Reading an antibody interface on a bacterial ribonuclease domain

The target is a bacterial protein that contains a ribonuclease domain. The site in question is a helix rich in glutamate, lysine and arginine, together with nearby loops and a strand.

The target's sequence is: MVLFLFWQALPPAAAGQGTAAEPSSRATREAQVPEKAREVLAEIQKRNGEPLPGYVGGRVFGNRERRLPHGDYREYDVNPKRPGKNRGTERIVIEQRTGKAYYSRDHYETFTPMN

The binder is an antibody Fv, which starts as: VH: QVQLVQSGAEVKKPGASVKVSCKASGYTFTSYTISWVRQAPGQGLEWMGVIYHRGRTRYAQKLQGRVTMTTDTSTSTAYMELRSLRSDDTAVYYCARRYLAIADVWGQGTTVTVSS VL: DIQMTQSPSSLSASVGDRVTITCRASEDIDNYLSWYQQKPGKAPKLLIYAADNLHTGVPSRFSGSGSGTDFTLTISSLQPEDFATYYCQQSLNGFTFGQGTKLEIK

Predicted structure:
């Protein structure tokens, strides 16, 4: 049975994954995720999904505008909470079943894959 | 007390290699990254690269291909090896630990002299 | 690579003066900028992180400001121990330094 033509009908997994944008080059993608954000993600993972001390995070992210693939997401601040200061717009969003993470510099308007 | 203690001064000839060690104490080594920075005599600081606790590295473009950074978690020690040395590699070499991209603790520096 | 340009390269000032040092990034780095102080023969010391946050133990006469591409370190009233070389460092992509600003006694 040479219905390997059936597997040719399978969509490319990367092309079918939803609204998260991929940069056109590797160097461009690396420039879009700050070094600090990568370290914050690593710390959250070590802490089994708990935010770093002094950071806001671990709350449900609803994905109501459907900018990400369907999933169960938690949101995290990239910067610590400071009395009297704005929290800023930088966020990490983590899909709970897969561990796939996204960075947003603009309070969920755009997302860049981290892993 | 948090410390980074580096290996001693080295004198090398052009074309040789040097491997500088940086031993950490007083903190959980795998919770921080290690950055390497050098400073030629009378010159500014030059970032060389970083090694993350899982062993992934990023090197300054100028040094790509000549530098290798490693760690040994069993001894809490980071290493920087610079190959194909040239006279303009003469510098003080620093290690620094980084947490959340901030270098808060520095080693004492290691002088490497490259001369014919 | 993101390039960092400091200004001035050197500066003479007196104790009690207000001193301003600038740093410019070749591209938008948000607030991913730190300031370091270095005295001769010594390792650098962190002063300011995230553009405007004072590191623990740093005197309050030091302050940082700016975002995007233009950043400033200010010393409000210069003290004898502040004569040193100052470096900015970006941490958005890699960790490149500015060329340094040497602050000398007038």

Binder residues carry HC or LC for the heavy or light chain, and residues without a prefix are the target's. Numbering is sequential along each chain, not an antibody scheme. Every structure and every effect on binding here comes from a computer prediction, not a measurement. Each variant is compared with its parent, the highest-ranked design up to that point.

LC D30, in CDR-L1, forms a salt bridge with R105 but lies near the like-charged E90. What does LC D30Q do? The variant ranks far better and becomes the parent. Glutamine hydrogen bonds to E90 and Y103 and rests against R105. Trading repulsion for neutral hydrogen bonds probably outweighs the lost salt bridge.

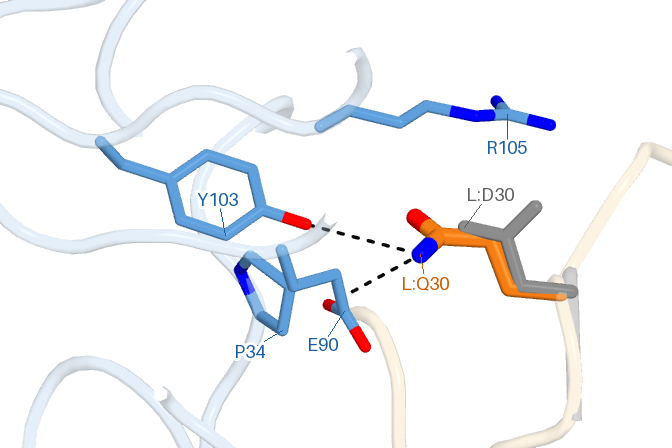
LC D30Q, with the old side chain gray, the new one orange, and target residues including E90, Y103 and R105 blue. Dashes in these pictures mark polar contacts in a single prediction; the text counts only contacts that most of the models share.

HC Y99, in CDR-H3, lies against E43. Does removing its hydroxyl with HC Y99F matter? The predicted effect is negative. The ring still meets E43, but neighboring HC L100 loses touch with V40, so the hydroxyl may help position the loop.

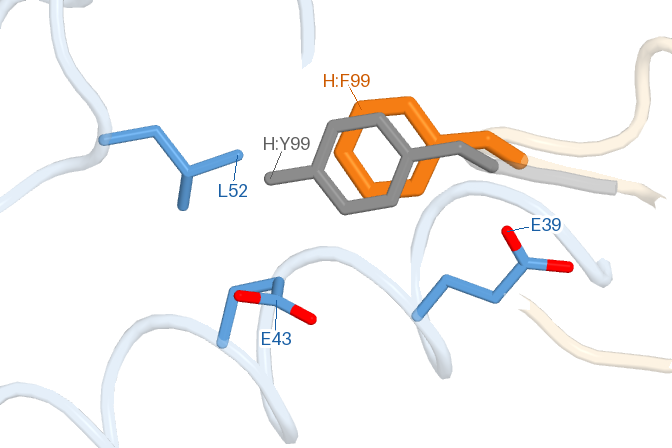
HC Y99F beside E39, E43 and L52.

LC Y32 touches P34, K36 and E90, and hydrogen bonds to E90. How does a positive charge fare there, as LC Y32K? It ranks far worse, and the binder can no longer be placed reliably. Lysine could pair with E90, but it probably cannot replace the ring's packing and may repel K36.

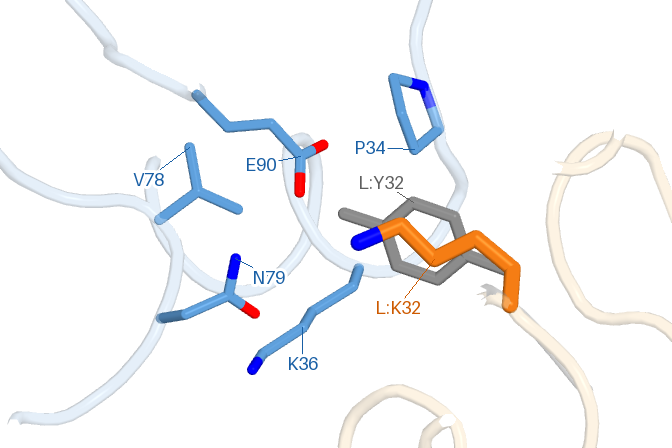
LC Y32K laid onto the parent's pose, near P34, K36 and E90.

LC Q30 hydrogen bonds to E90 and Y103, while LC L92 touches P34 and shares a backbone hydrogen bond with E35. What follows from LC Q30D + LC L92F? The pair is predicted to destabilize the complex greatly. Phenylalanine reaches Q32, P34 and R105, but the backbone bond goes, as does the bond from HC Y52 to E35. Aspartate's return beside E90 could explain the drop by itself.

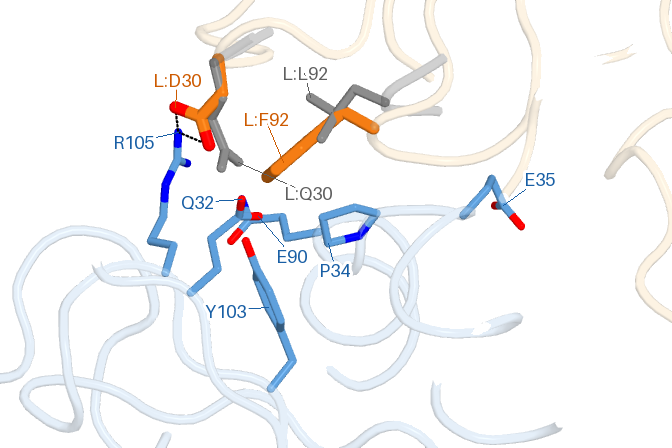
LC Q30D + LC L92F among Q32, P34, E90 and R105.

In CDR-H1, HC S31 only grazes E43 and K46, and HC T33 hardly reaches E39. How does HC S31D + HC T33I compare? It ranks higher and is carried forward. Aspartate forms a salt bridge with K46, and isoleucine leans on E39. The binder shifts, so HC H53 bonds to E43, HC Y52 trades E35 for R38 and A42, and HC L100 loses some packing. Either replacement may help by turning a marginal contact into a close one.

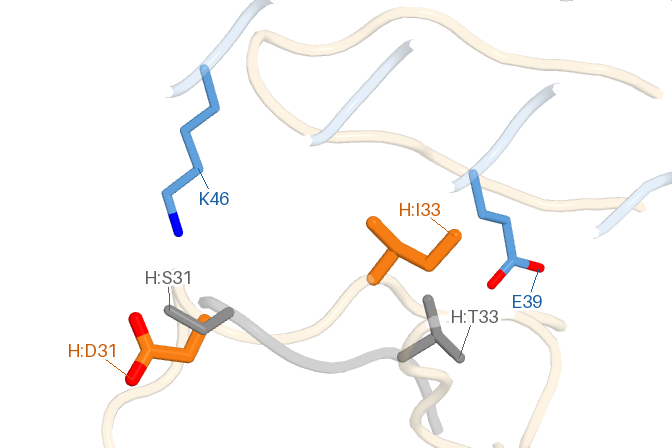
HC S31D + HC T33I with E39 and K46.

HC I33 now rests on E39, and LC D28 forms a salt bridge with R105. Where does HC I33Y + LC D28Q land? It ranks lower. Tyrosine keeps the E39 contact and bonds to E43, but glutamine finds no lasting partner, and the shifted CDR-H2 loses its packing on R38 and A42. The missing salt bridge, the bulkier ring or both may be responsible.

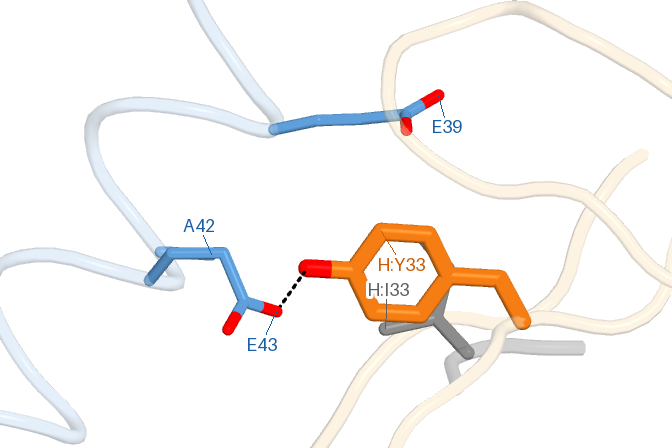
HC I33Y near E39, A42 and E43.

HC R98 forms a salt bridge with E39, and LC Y32 sits among P34, K36 and E90. What comes of HC R98W + LC Y32P? The predicted effect is strongly negative, and no dependable binding pose emerges. The pair removes both a complementary charge and a hydrogen-bonding ring, and proline may distort the loop, so the blame cannot be divided.

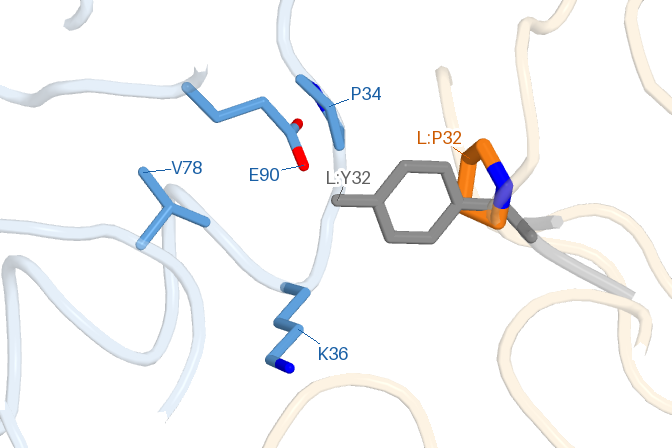
LC Y32P with P34, K36, V78 and E90.

LC S91, in CDR-L3, touches E35 and bonds to it backbone to backbone. Does LC S91R suit this acidic neighbor? The variant ranks worse. Arginine makes no persistent target contact, and although LC L92 takes over the backbone bond, CDR-H2 loses contacts with A42, E43 and Q45. The long, charged side chain seems to displace the binder without pairing with E35.

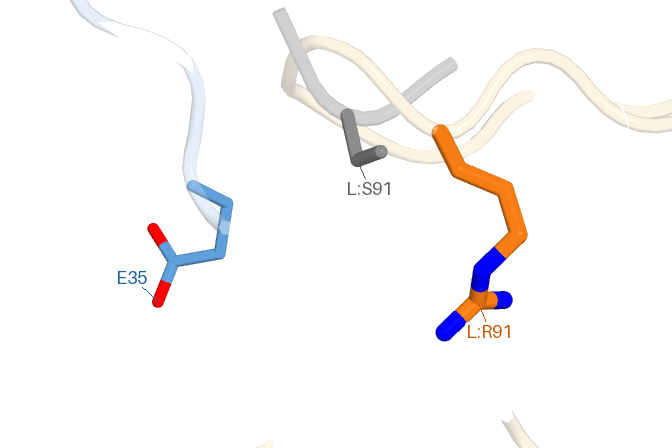
LC S91R next to E35.

HC H53 lies along A42, E43 and K46 and hydrogen bonds to E43, whereas HC G55 has no regular partner. What about HC H53W + HC G55Y? This is predicted to destabilize the complex. Neither new ring settles on the target, the pose moves, and HC R54 loses its bond to the Q45 backbone. Tryptophan may fit poorly where histidine sat, though its effect is not isolated.

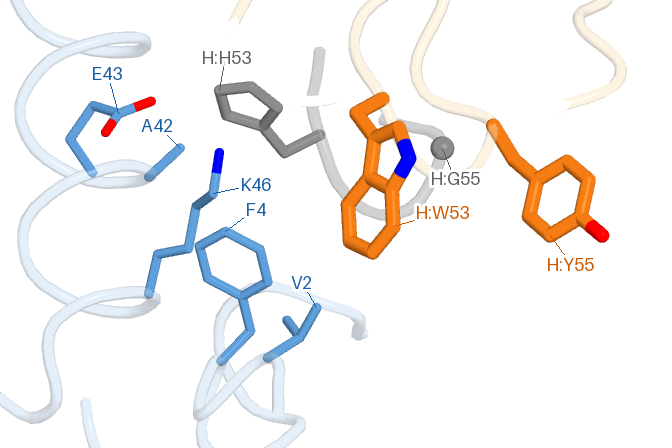
HC H53W + HC G55Y with A42, E43 and K46.

LC E27 just brushes Q32, and LC L92 lies against P34. What happens with the smaller side chains of LC E27T + LC L92G? The predicted effect is positive, making this the new parent. Both new residues touch the target only lightly, but the pose adjusts so that LC Q30 bonds to Y103 and LC N93 to the V33 backbone. The benefit looks indirect, perhaps from letting neighbors settle.

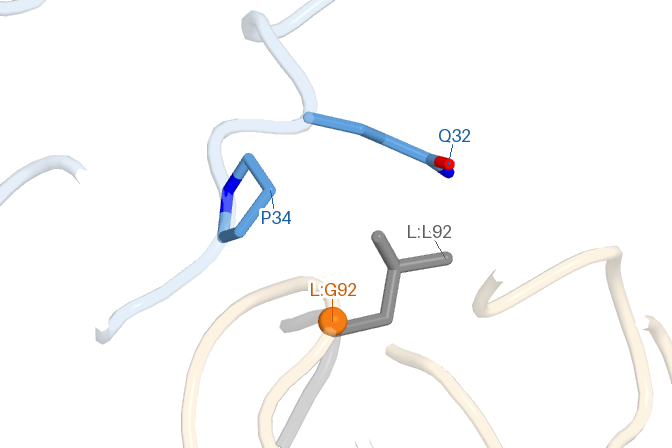
LC L92G beside Q32 and P34.

LC Y32 still contacts P34, K36 and E90, and LC F95 lies against E35. How does LC Y32L + LC F95N perform? It ranks lower. Leucine retains only P34. Asparagine still touches E35, but LC S91 loses its packing there and LC G94 its hydrogen bond. Both rings plausibly support contacts that these smaller side chains cannot.

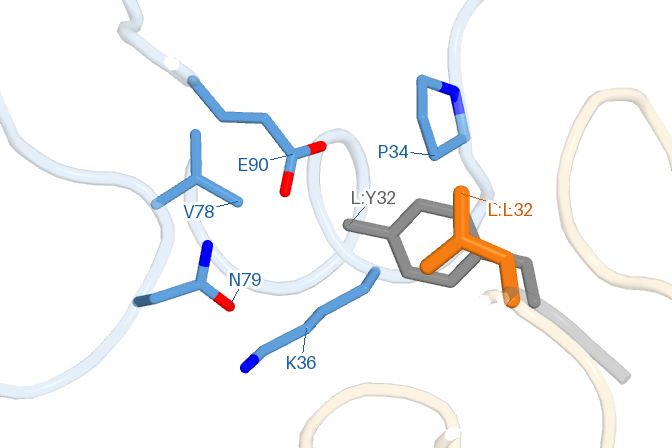
LC Y32L near P34, K36 and E90.

HC G55 has no lasting target contact, and LC G92 skims Q32, V33 and P34. Does HC G55D + LC G92N change the ranking? It stays about level, and the parent is kept. Aspartate finds no partner, while asparagine bonds to Q32 as LC N93 lets go of V33, possibly an even exchange.

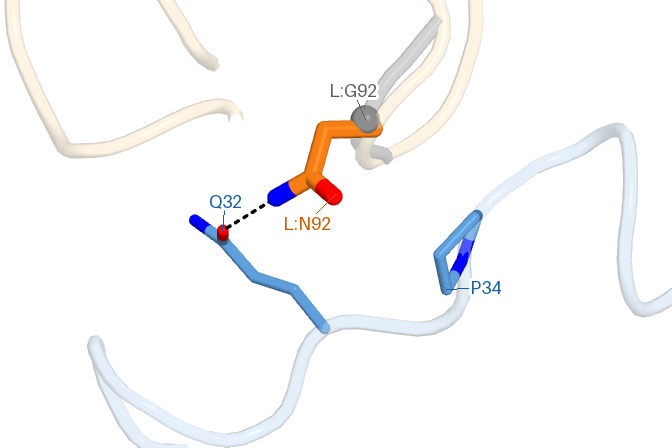
LC G92N beside Q32 and P34.

With LC G92 making only glancing contact and LC F95 against E35, what does LC G92V + LC F95G bring? The predicted effect is negative. Valine meets Q32, but glycine leaves E35, and the bond from LC N93 to V33 disappears. HC R98 gains a salt bridge to E35, which apparently does not make up for these losses.

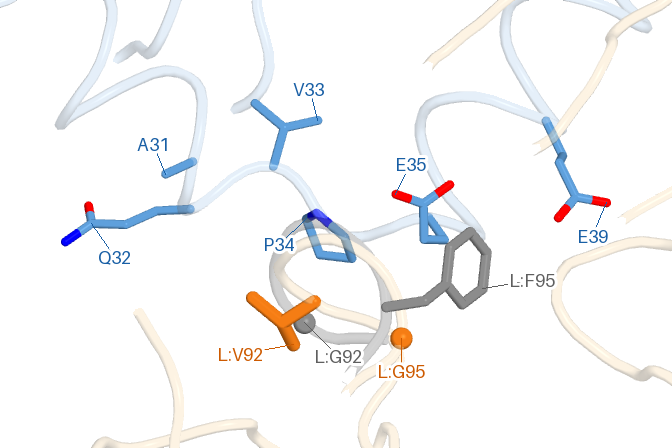
LC G92V + LC F95G with Q32, V33, P34 and E35.

HC H53 spans A42, E43 and K46, with a hydrogen bond to E43. How does HC H53Y fare? The predicted effect is about neutral, so histidine stays. Tyrosine reproduces those contacts, suggesting that either polar ring can serve, although HC Y52 loses R38 and HC R54 loses Q45.

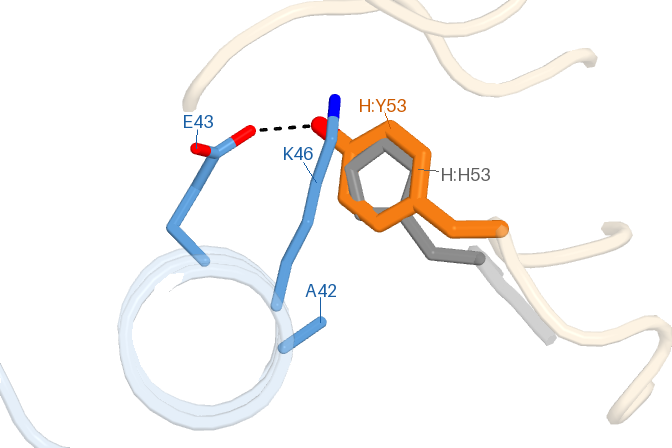
HC H53Y with A42, E43 and K46.

HC L100 nestles against V40, L52 and Y55, and its backbone bonds to E39. What is the effect of HC L100T? The variant ranks about the same and is not adopted. Threonine gives up the hydrophobic packing but keeps the backbone bond, and HC R98 gains packing on E39. The backbone may matter more here than the side chain.

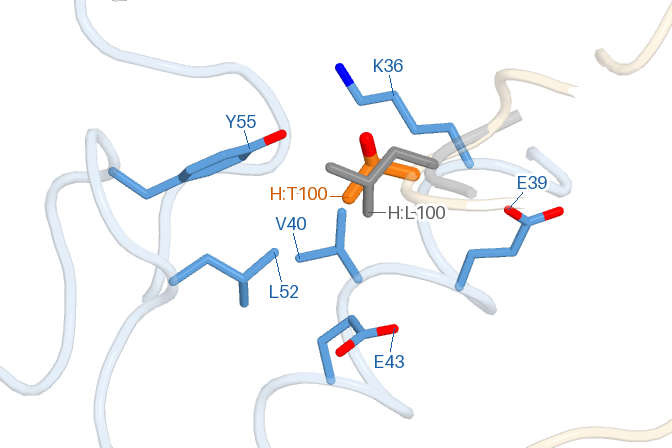
HC L100T among E39, V40, L52 and Y55.

HC R56 has no stable partner, while LC S91 touches E35 and bonds to its backbone. How does HC R56Y + LC S91L rank? It roughly ties with the parent, which stays. Leucine preserves both interactions with E35, so some bulk is tolerated there. Tyrosine reaches P11 and P12, and the contacts do not explain why this brings no gain.

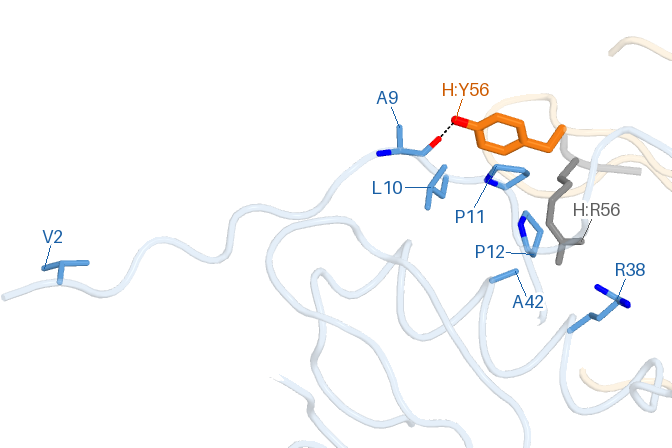
HC R56Y with P11, P12, R38 and A42.

HC R58 forms a salt bridge with E35 while lying against the like-charged R38, and the backbone of LC G94 bonds to E35. What does HC R58H + LC G94S do? It ranks far lower. Serine keeps the backbone bond, but histidine offers E35 only a hydrogen bond, and LC N93 loses V33. The lost salt bridge is a likely cause, though serine may also strain CDR-L3.

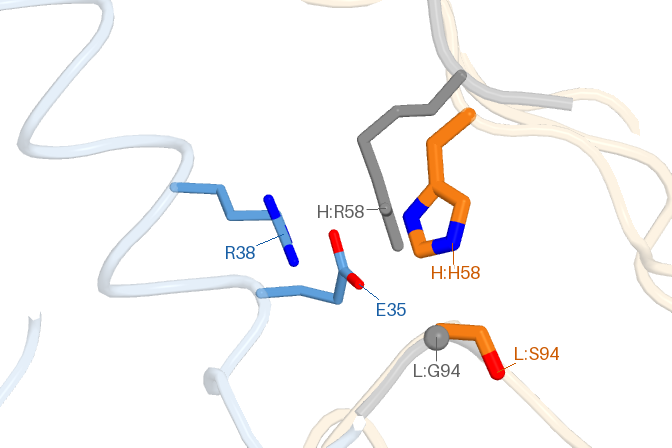
HC R58H + LC G94S with E35 and R38.

The best design overall carries HC S31D + HC T33I + LC E27T + LC D30Q + LC L92G. It ranks far better than the start, and its interface is predicted with confidence.

Its sequence is: VH: QVQLVQSGAEVKKPGASVKVSCKASGYTFTDYIISWVRQAPGQGLEWMGVIYHRGRTRYAQKLQGRVTMTTDTSTSTAYMELRSLRSDDTAVYYCARRYLAIADVWGQGTTVTVSS VL: DIQMTQSPSSLSASVGDRVTITCRASTDIQNYLSWYQQKPGKAPKLLIYAADNLHTGVPSRFSGSGSGTDFTLTISSLQPEDFATYYCQQSGNGFTFGQGTKLEIK

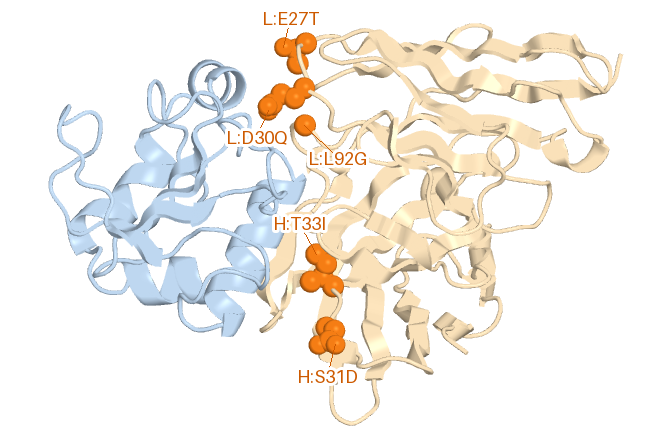
The final complex, with the target pale blue, the binder pale orange, and side chains that differ from the start as orange spheres.

The predictions favor a binder that answers the helix's charges, with HC R58 at E35, HC R98 at E39 and HC D31 at K46, plus HC I33 packed against E39, though the evidence for each comes from paired replacements. Where E90 and R105 lie together, they favor neutral, hydrogen-bonding side chains, namely LC Q30 and LC Y32, with LC D28 left to pair with R105. They also favor tyrosine at HC 99, histidine or tyrosine at HC 53, and a CDR-L3 that surrounds E35 with backbone bonds and the ring of LC F95. LC 92 can be as small as glycine, and HC 100 tolerates threonine with its backbone bond to E39 intact. They argue against an acid at LC 30, arginine at LC 91 and removing the ring at LC 32, and against assuming that a larger side chain or an added contact will help.